The target is an immunity protein from the Klebsiella/Raoultella group, or possibly one domain of it. Its site is largely helical, bordered by strands and loops, and the binder is a nanobody.

Target: MSDIELERFKTMLREESIDDLLTALAYKMPLHRLDPLIIRGRTEHITNSELIESFDRLYKAGILMTGENGQVVKGPKWVEPEFVKTEKYFPHPR

Starting nanobody: QVQLVETGGGLVQPGGSLRLSCTASGFSSPIAFITWYRQAPGKQRELVAVIMVRTGRTNYTDSVRGRFTISRDNTKNMVYLQMNSLKPEDTAVYYCNVLGSDSWGQGTQVTVSS

The two are predicted to dock like this:
Amino acid sequence: MSDIELERFKTMLREESIDDLLTALAYKMPLHRLDPLIIRGRTEHITNSELIESFDRLYKAGILMTGENGQVVKGPKWVEPEFVKTEKYFPHPR
Amino acid sequence: QVQLVETGGGLVQPGGSLRLSCTASGFSSPIAFITWYRQAPGKQRELVAVIMVRTGRTNYTDSVRGRFTISRDNTKNMVYLQMNSLKPEDTAVYYCNVLGSDSWGQGTQVTVSS
């Protein structure tokens, strides 16, 4: 990851809601890497309880669920967050 | 259908310790998170601790950090909550659950009183 992309990633972690961050990242990044990134990126604005409460909301809403190997995957009601749709932090053609 | 049985509650003096146990059965799908919650009379149920099943990583609400330890025994499908340095404000019914489940057991009463 380039230095510019790293700074944009850190800005994303700081600025976006916890629910939107988990919706965008939890199914594609291992949880042991994701938790410390979010906590360190938002040390002023998040407790460990807030992170777990966000997972609980997203699971109850059907946005995230547990896959066959115990990993977090997209749930049947998964919806792409707005910051992803607009490519707010990582604009690129694919 | 998931069935959860909490045990190990009781009456204890301030500064004392208790070990709660959670037995879970009837799982038809993999589990990512197992949690302990508590509910004091007249209050909402609140998160206490969580353990990630795959990695063993744990997390705690701030009021119990350093005093409570969640752990699990994979061979017995058991999850524990070791509670040390108990305070009167820890008095509650304690529940374990799978994250995202609306299905609750009866819980186990913990009472911290002199």

Numbering runs sequentially along each chain, with no antibody scheme. The site mixes nonpolar target residues such as Leu31, Ile52 and Phe55 with charged ones such as Asp35, Asp56 and Lys60. All structures and binding changes come from a prediction model, and none is measured. Every edit is in the binder, and each mutant builds on the best design so far.

The first mutant has tyrosine in place of Arg54, in CDR2, and its predicted binding is weaker than the starting design's. Arginine hydrogen-bonds to the backbone of target Asn69 and lies against Gly70. The mutant cannot be placed reliably, perhaps because a rigid ring fits that spot poorly.

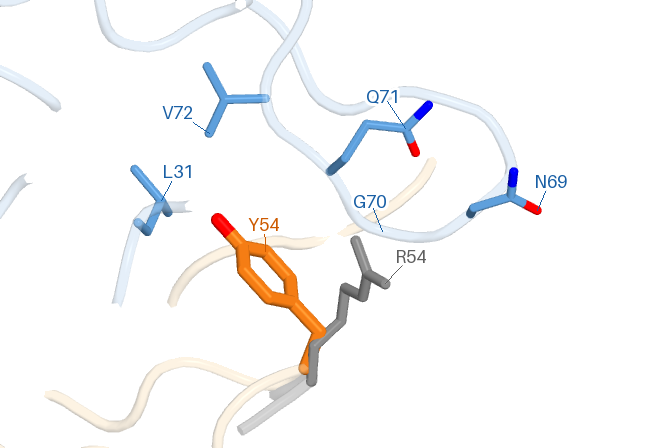
Tyrosine in place of Arg54, overlaid on the earlier pose near target Asn69 and Gly70, with the old side chain gray, the new orange and the target blue. Only one of the repeated predictions is pictured each time, with dashes for its possible hydrogen bonds; the description keeps to bonds found in a majority of the models.

Should CDR3 take alanine in place of Gly100 and proline in place of Asp102, the target is expected to be held more weakly. The glycine backbone hydrogen-bonds to target Asp56, and the aspartate grazes target Lys60. The new pose is uncertain, and either edit could restrict the loop's shape.

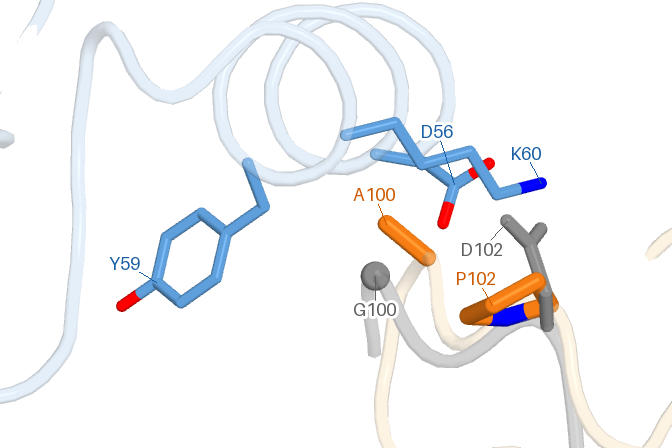
Alanine at 100 and proline at 102, overlaid on the earlier pose near target Asp56 and Lys60.

With tyrosine in place of Phe33 in CDR1 and threonine in place of Arg54, the binder is predicted to underperform the starting design. Phe33 rests on target Leu31 and Phe55, and threonine is probably too short for arginine's bond to target Asn69. No dependable pose separates the two effects.

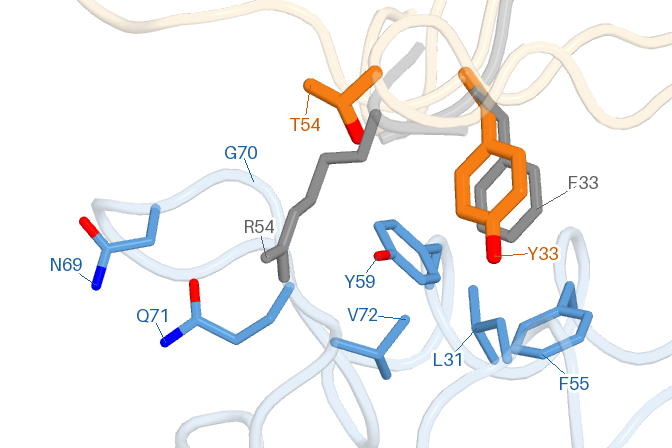
Tyrosine at 33 and threonine at 54, overlaid on the earlier pose near target Leu31, Phe55 and Asn69.

For alanine in place of both Arg54 and Leu99, computed binding again seems lower. Leu99, in CDR3, covers target Phe55 and Asp56, so both edits shorten side chains that reach the target. The pose is unresolved.

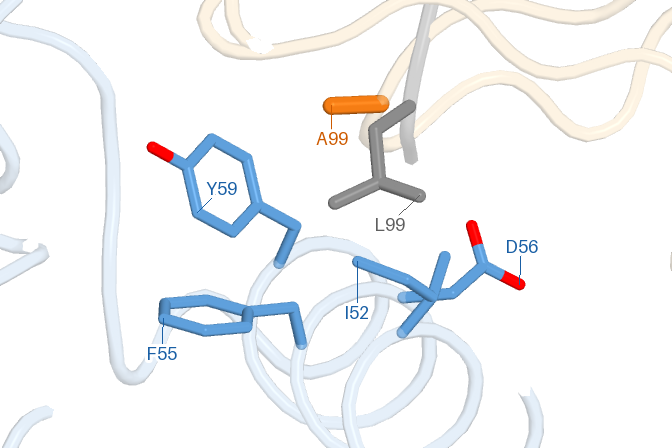
Alanine in place of Leu99, with target Phe55 and Asp56.

Should the binder adopt tyrosine in place of Phe33, glutamate in place of Met52 and isoleucine in place of Leu99, the model expects a tighter hold. Tyr33 keeps phenylalanine's contacts. Met52, in CDR2, sat against target Leu31, while glutamate only brushes Leu31 and His32. Ile99 retains target Phe55 and Asp56 and adds Tyr59, suggesting that its branched shape suits this patch. Elsewhere, binder Asn59 gains a hydrogen bond to target Asp35, and binder Asp102 settles against target Lys60. No single edit can be credited, and all three carry forward.

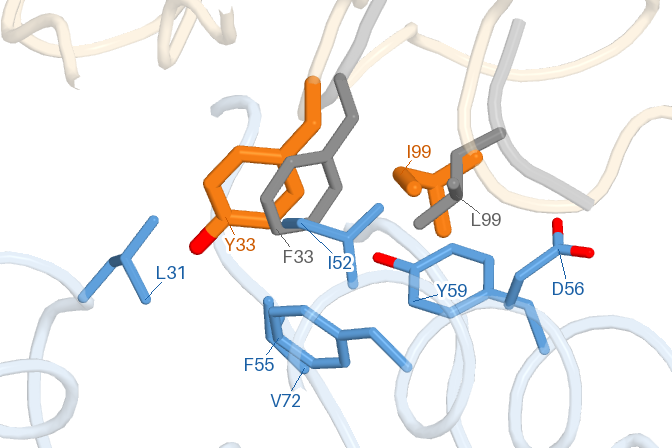
Isoleucine at 99 and tyrosine at 33, with target Leu31, Phe55, Asp56 and Tyr59.

With asparagine in place of Tyr33, leucine in place of Arg57 and serine in place of Gly100, the modelled binder falls far behind the best design so far. The edits remove a ring from target Leu31 and Phe55, change the CDR2 residue lying on target His32, and alter the one bonded to target Asp56. The pose is too uncertain to assign blame.

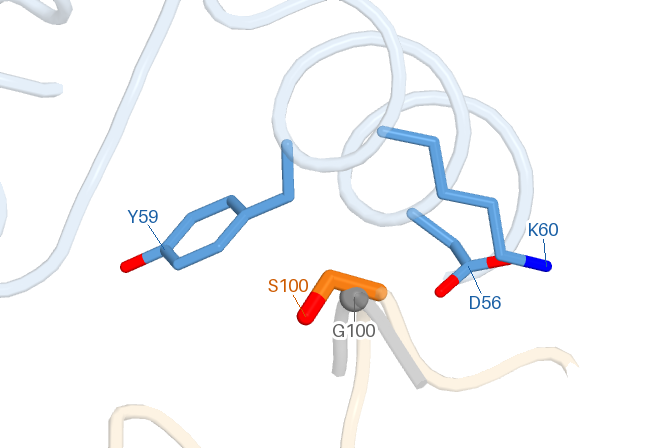
Serine in place of Gly100, overlaid on the earlier pose near target Asp56.

Predicted binding for leucine in place of Ser101 seems level with the best design so far. Both residues only skim target Asp56 and Lys60, so the added nonpolar bulk apparently finds nothing to cover. Serine stays.

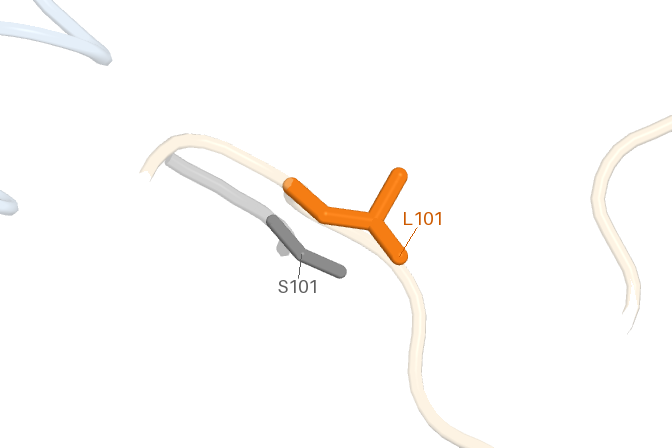
Leucine in place of Ser101, with no target residue near enough to draw.

Should serine go in place of Glu52, the predicted hold weakens. Glutamate's light touch on target Leu31 and His32 disappears, as does binder Asp102's contact with target Lys60. Serine seems too short to reach.

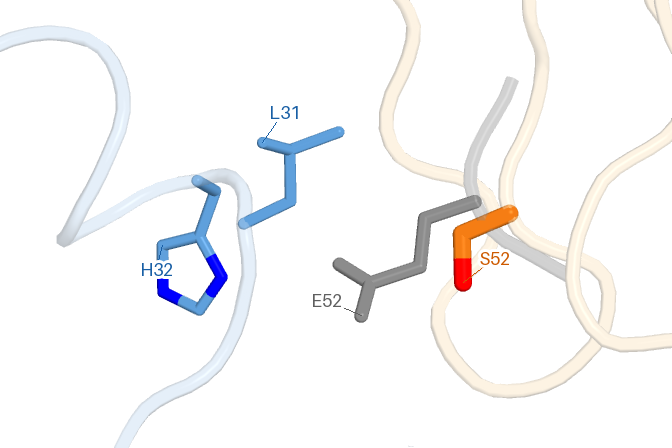
Serine in place of Glu52, with target Leu31 and His32.

With isoleucine in place of Tyr33, the binder is predicted to outperform the best design so far. Tyrosine lay against target Leu31 and Phe55, whereas isoleucine just grazes Leu31 and Ile52. However, binder Glu52 now presses against target Leu31 and hydrogen-bonds to its backbone. The smaller side chain may let CDR2 seat more closely. Ile33 is kept.

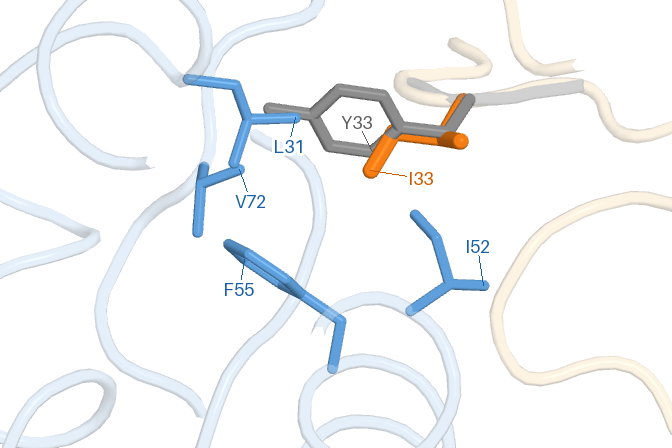
Isoleucine in place of Tyr33, with target Leu31, Ile52 and Phe55.

For serine in place of Ile31, threonine in place of Ile33 and threonine in place of Ser101, computed binding seems far lower. The original residues make only light contacts, binder Ile31 with target Thr66 and Gly70, and the mutant has no reliable pose. Making CDR1 more polar may be costly, though the edits are not isolated.

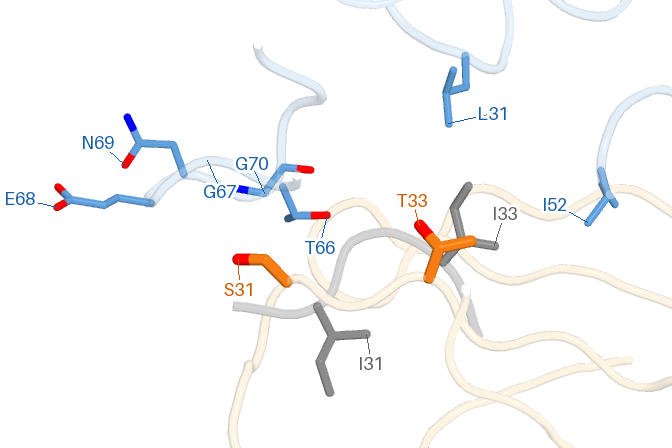
Serine at 31 and threonine at 33, with target Leu31, Ile52, Thr66 and Gly70.

Should methionine return in place of Glu52, the target is expected to be held less tightly. Methionine still meets target Leu31 but loses the backbone hydrogen bond, and a new contact between binder Pro30 and target Gly67 does not compensate. Together with the serine mutant, this suggests that the position needs both reach and a hydrogen-bond acceptor.

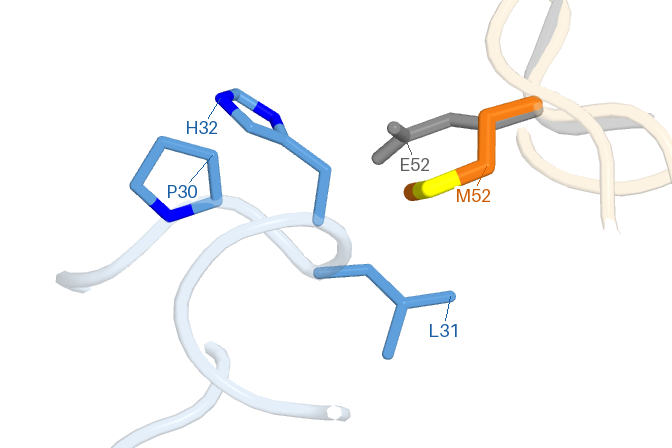
Methionine in place of Glu52, with target Pro30, Leu31 and His32.

With tyrosine in place of Pro30, leucine in place of Ile33 and asparagine in place of Gly100, the binder underperforms by a wide predicted margin. Binder Pro30 had rested on target Glu68, Ile33 near target Leu31 and Ile52, and Gly100 had bonded to target Asp56. Both loops may be disturbed, but the model finds no trustworthy placement.

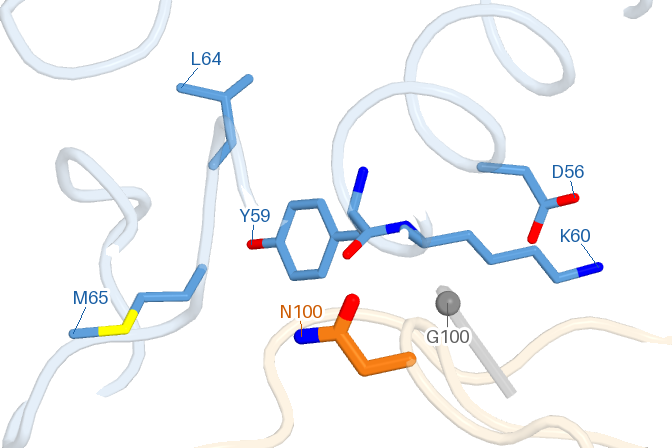
Asparagine in place of Gly100, with target Asp56, Tyr59 and Lys60.

Predicted binding for glutamate in place of Arg54 and phenylalanine in place of Arg57 seems higher than for the best design so far. Arg54, by now lying against target Gln71, gives way to a glutamate that hardly reaches it. Arg57 met only target His32, while phenylalanine spreads across Leu31, His32 and Asp35. Binder Glu52 adds a hydrogen bond to the backbone of target His32, and binder Thr55 meets target Pro30. The ring's broad face plausibly helps, though neither edit is tested alone here. Both carry forward.

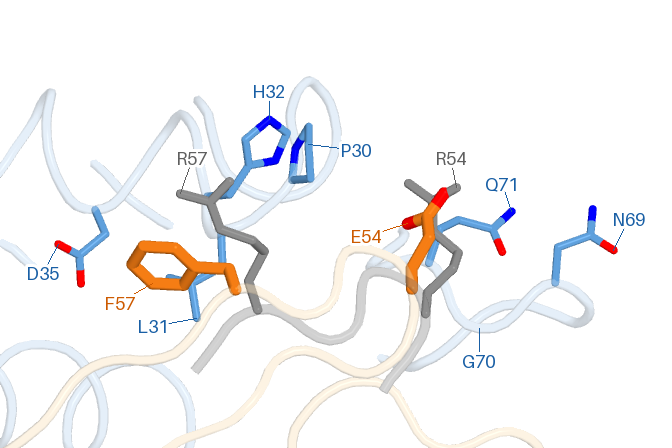
Phenylalanine at 57 and glutamate at 54, with target Leu31, His32, Asp35 and Gln71.

Should the binder take tyrosine in place of both Ile33 and Phe57, the modelled hold loosens. Ile33 now rests on target Phe55, and tyrosine extends this to Leu31 and Val72. Tyr57 keeps the ring contacts and adds a hydrogen bond to target Asp35. Despite these gains, binder Thr55 loses target Pro30.

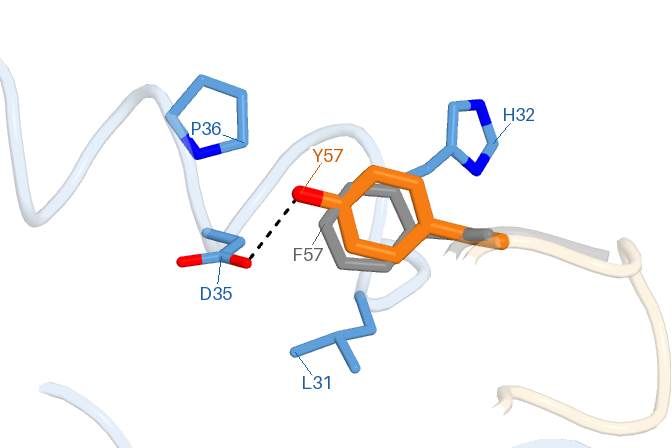
Tyrosine in place of Phe57, with target Leu31, His32 and Asp35.

With tyrosine in place of Ile33 alone, the binder is predicted to trail far behind the best design so far. The ring again covers target Leu31, Phe55 and Val72, and binder Thr55 again loses target Pro30, consistent with bulk here displacing CDR2. The previous mutant's smaller loss suggests that Tyr57 partly offsets this cost.

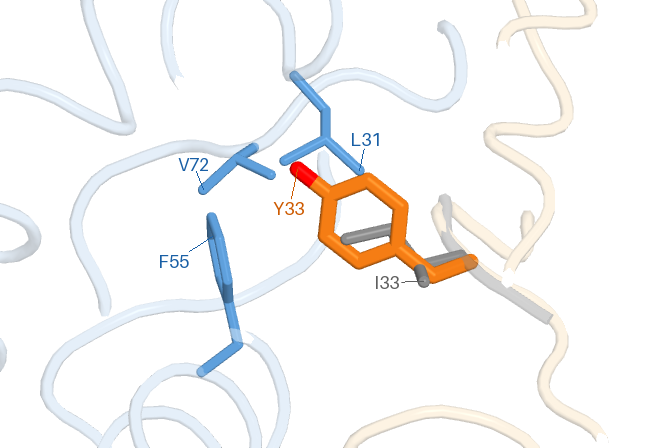
Tyrosine in place of Ile33, with target Leu31, Phe55 and Val72.

Computed binding for methionine in place of Phe57 seems much lower. Methionine keeps target His32 but gives up Leu31 and Asp35, and binder Thr55 parts from target Pro30. A flexible chain apparently cannot stand in for a flat ring.

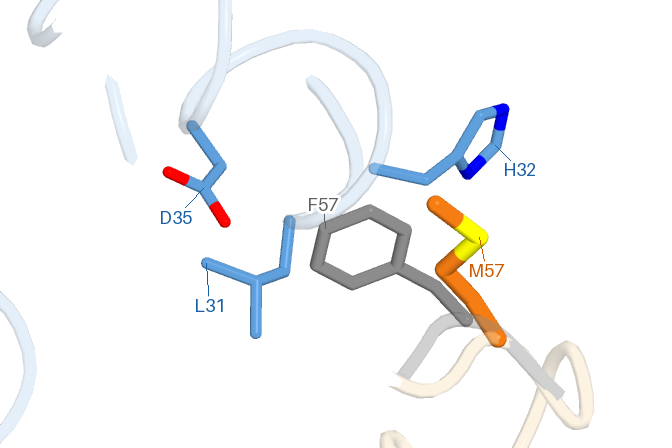
Methionine in place of Phe57, with target Leu31, His32 and Asp35.

Should CDR3 take leucine in place of Ile99, phenylalanine in place of Gly100 and serine in place of Asp102, a far weaker hold is predicted. Ile99 covers target Phe55, Asp56 and Tyr59, Gly100 bonds to Asp56, and Asp102 now forms a salt bridge with Lys60. Serine cannot supply that charge and phenylalanine may crowd the loop, but the pose is too doubtful to tell.

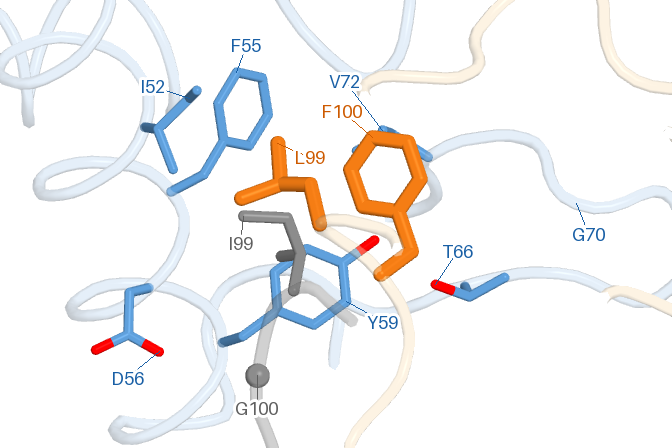
Leucine at 99 and phenylalanine at 100, with target Phe55, Asp56 and Tyr59.

With asparagine in place of Ile31, the modelled binder underperforms the best design so far. Isoleucine brushes target Thr66 and Gly70, and asparagine only Thr66. Such faint contacts do not really explain the loss.

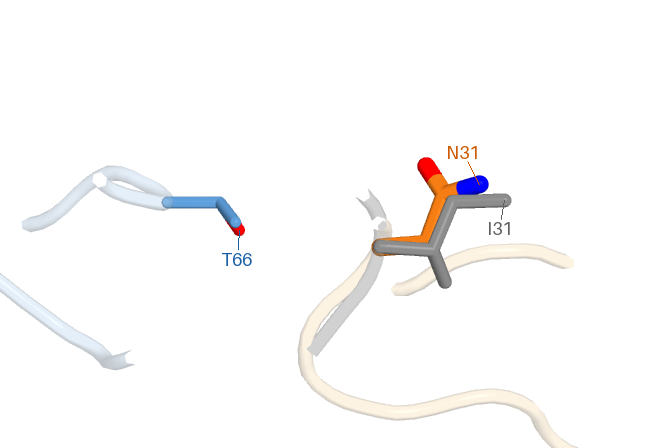
Asparagine in place of Ile31, with target Thr66.

The best design overall differs from the start at Ile33, Glu52, Glu54, Phe57 and Ile99. Its predicted binding is far stronger, with moderate confidence in the interface.

Final nanobody: QVQLVETGGGLVQPGGSLRLSCTASGFSSPIAIITWYRQAPGKQRELVAVIEVETGFTNYTDSVRGRFTISRDNTKNMVYLQMNSLKPEDTAVYYCNVIGSDSWGQGTQVTVSS

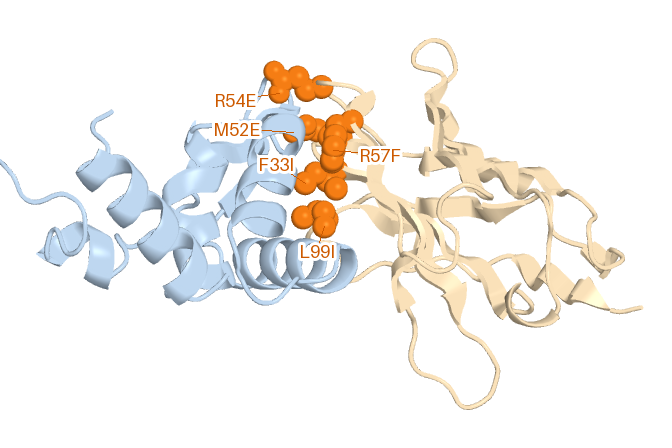
The final complex, with the target pale blue, the binder pale orange and changed side chains as orange spheres.

The predictions favor a CDR2 that fits closely around target Leu31 and His32, with glutamate at binder position 52 to bond to their backbone and an aromatic ring at 57 to cover them. Binder Thr55 rests on target Pro30, and binder Asn59 bonds to target Asp35. Against target Phe55, they favor compact isoleucine at binder position 33, with another isoleucine at 99 extending to target Tyr59, though that edit was never isolated. Binder Gly100 and Asp102 provide polar links to target Asp56 and Lys60, while binder Leu47 and Val50 cover target Ile52.

The predictions argue against tyrosine at binder position 33 even though it touches more of the target, against serine or methionine at 52, methionine at 57 and asparagine at 31. Gly100 is probably best left alone, since every mutant replacing it lost a reliable pose, although each also carried other edits.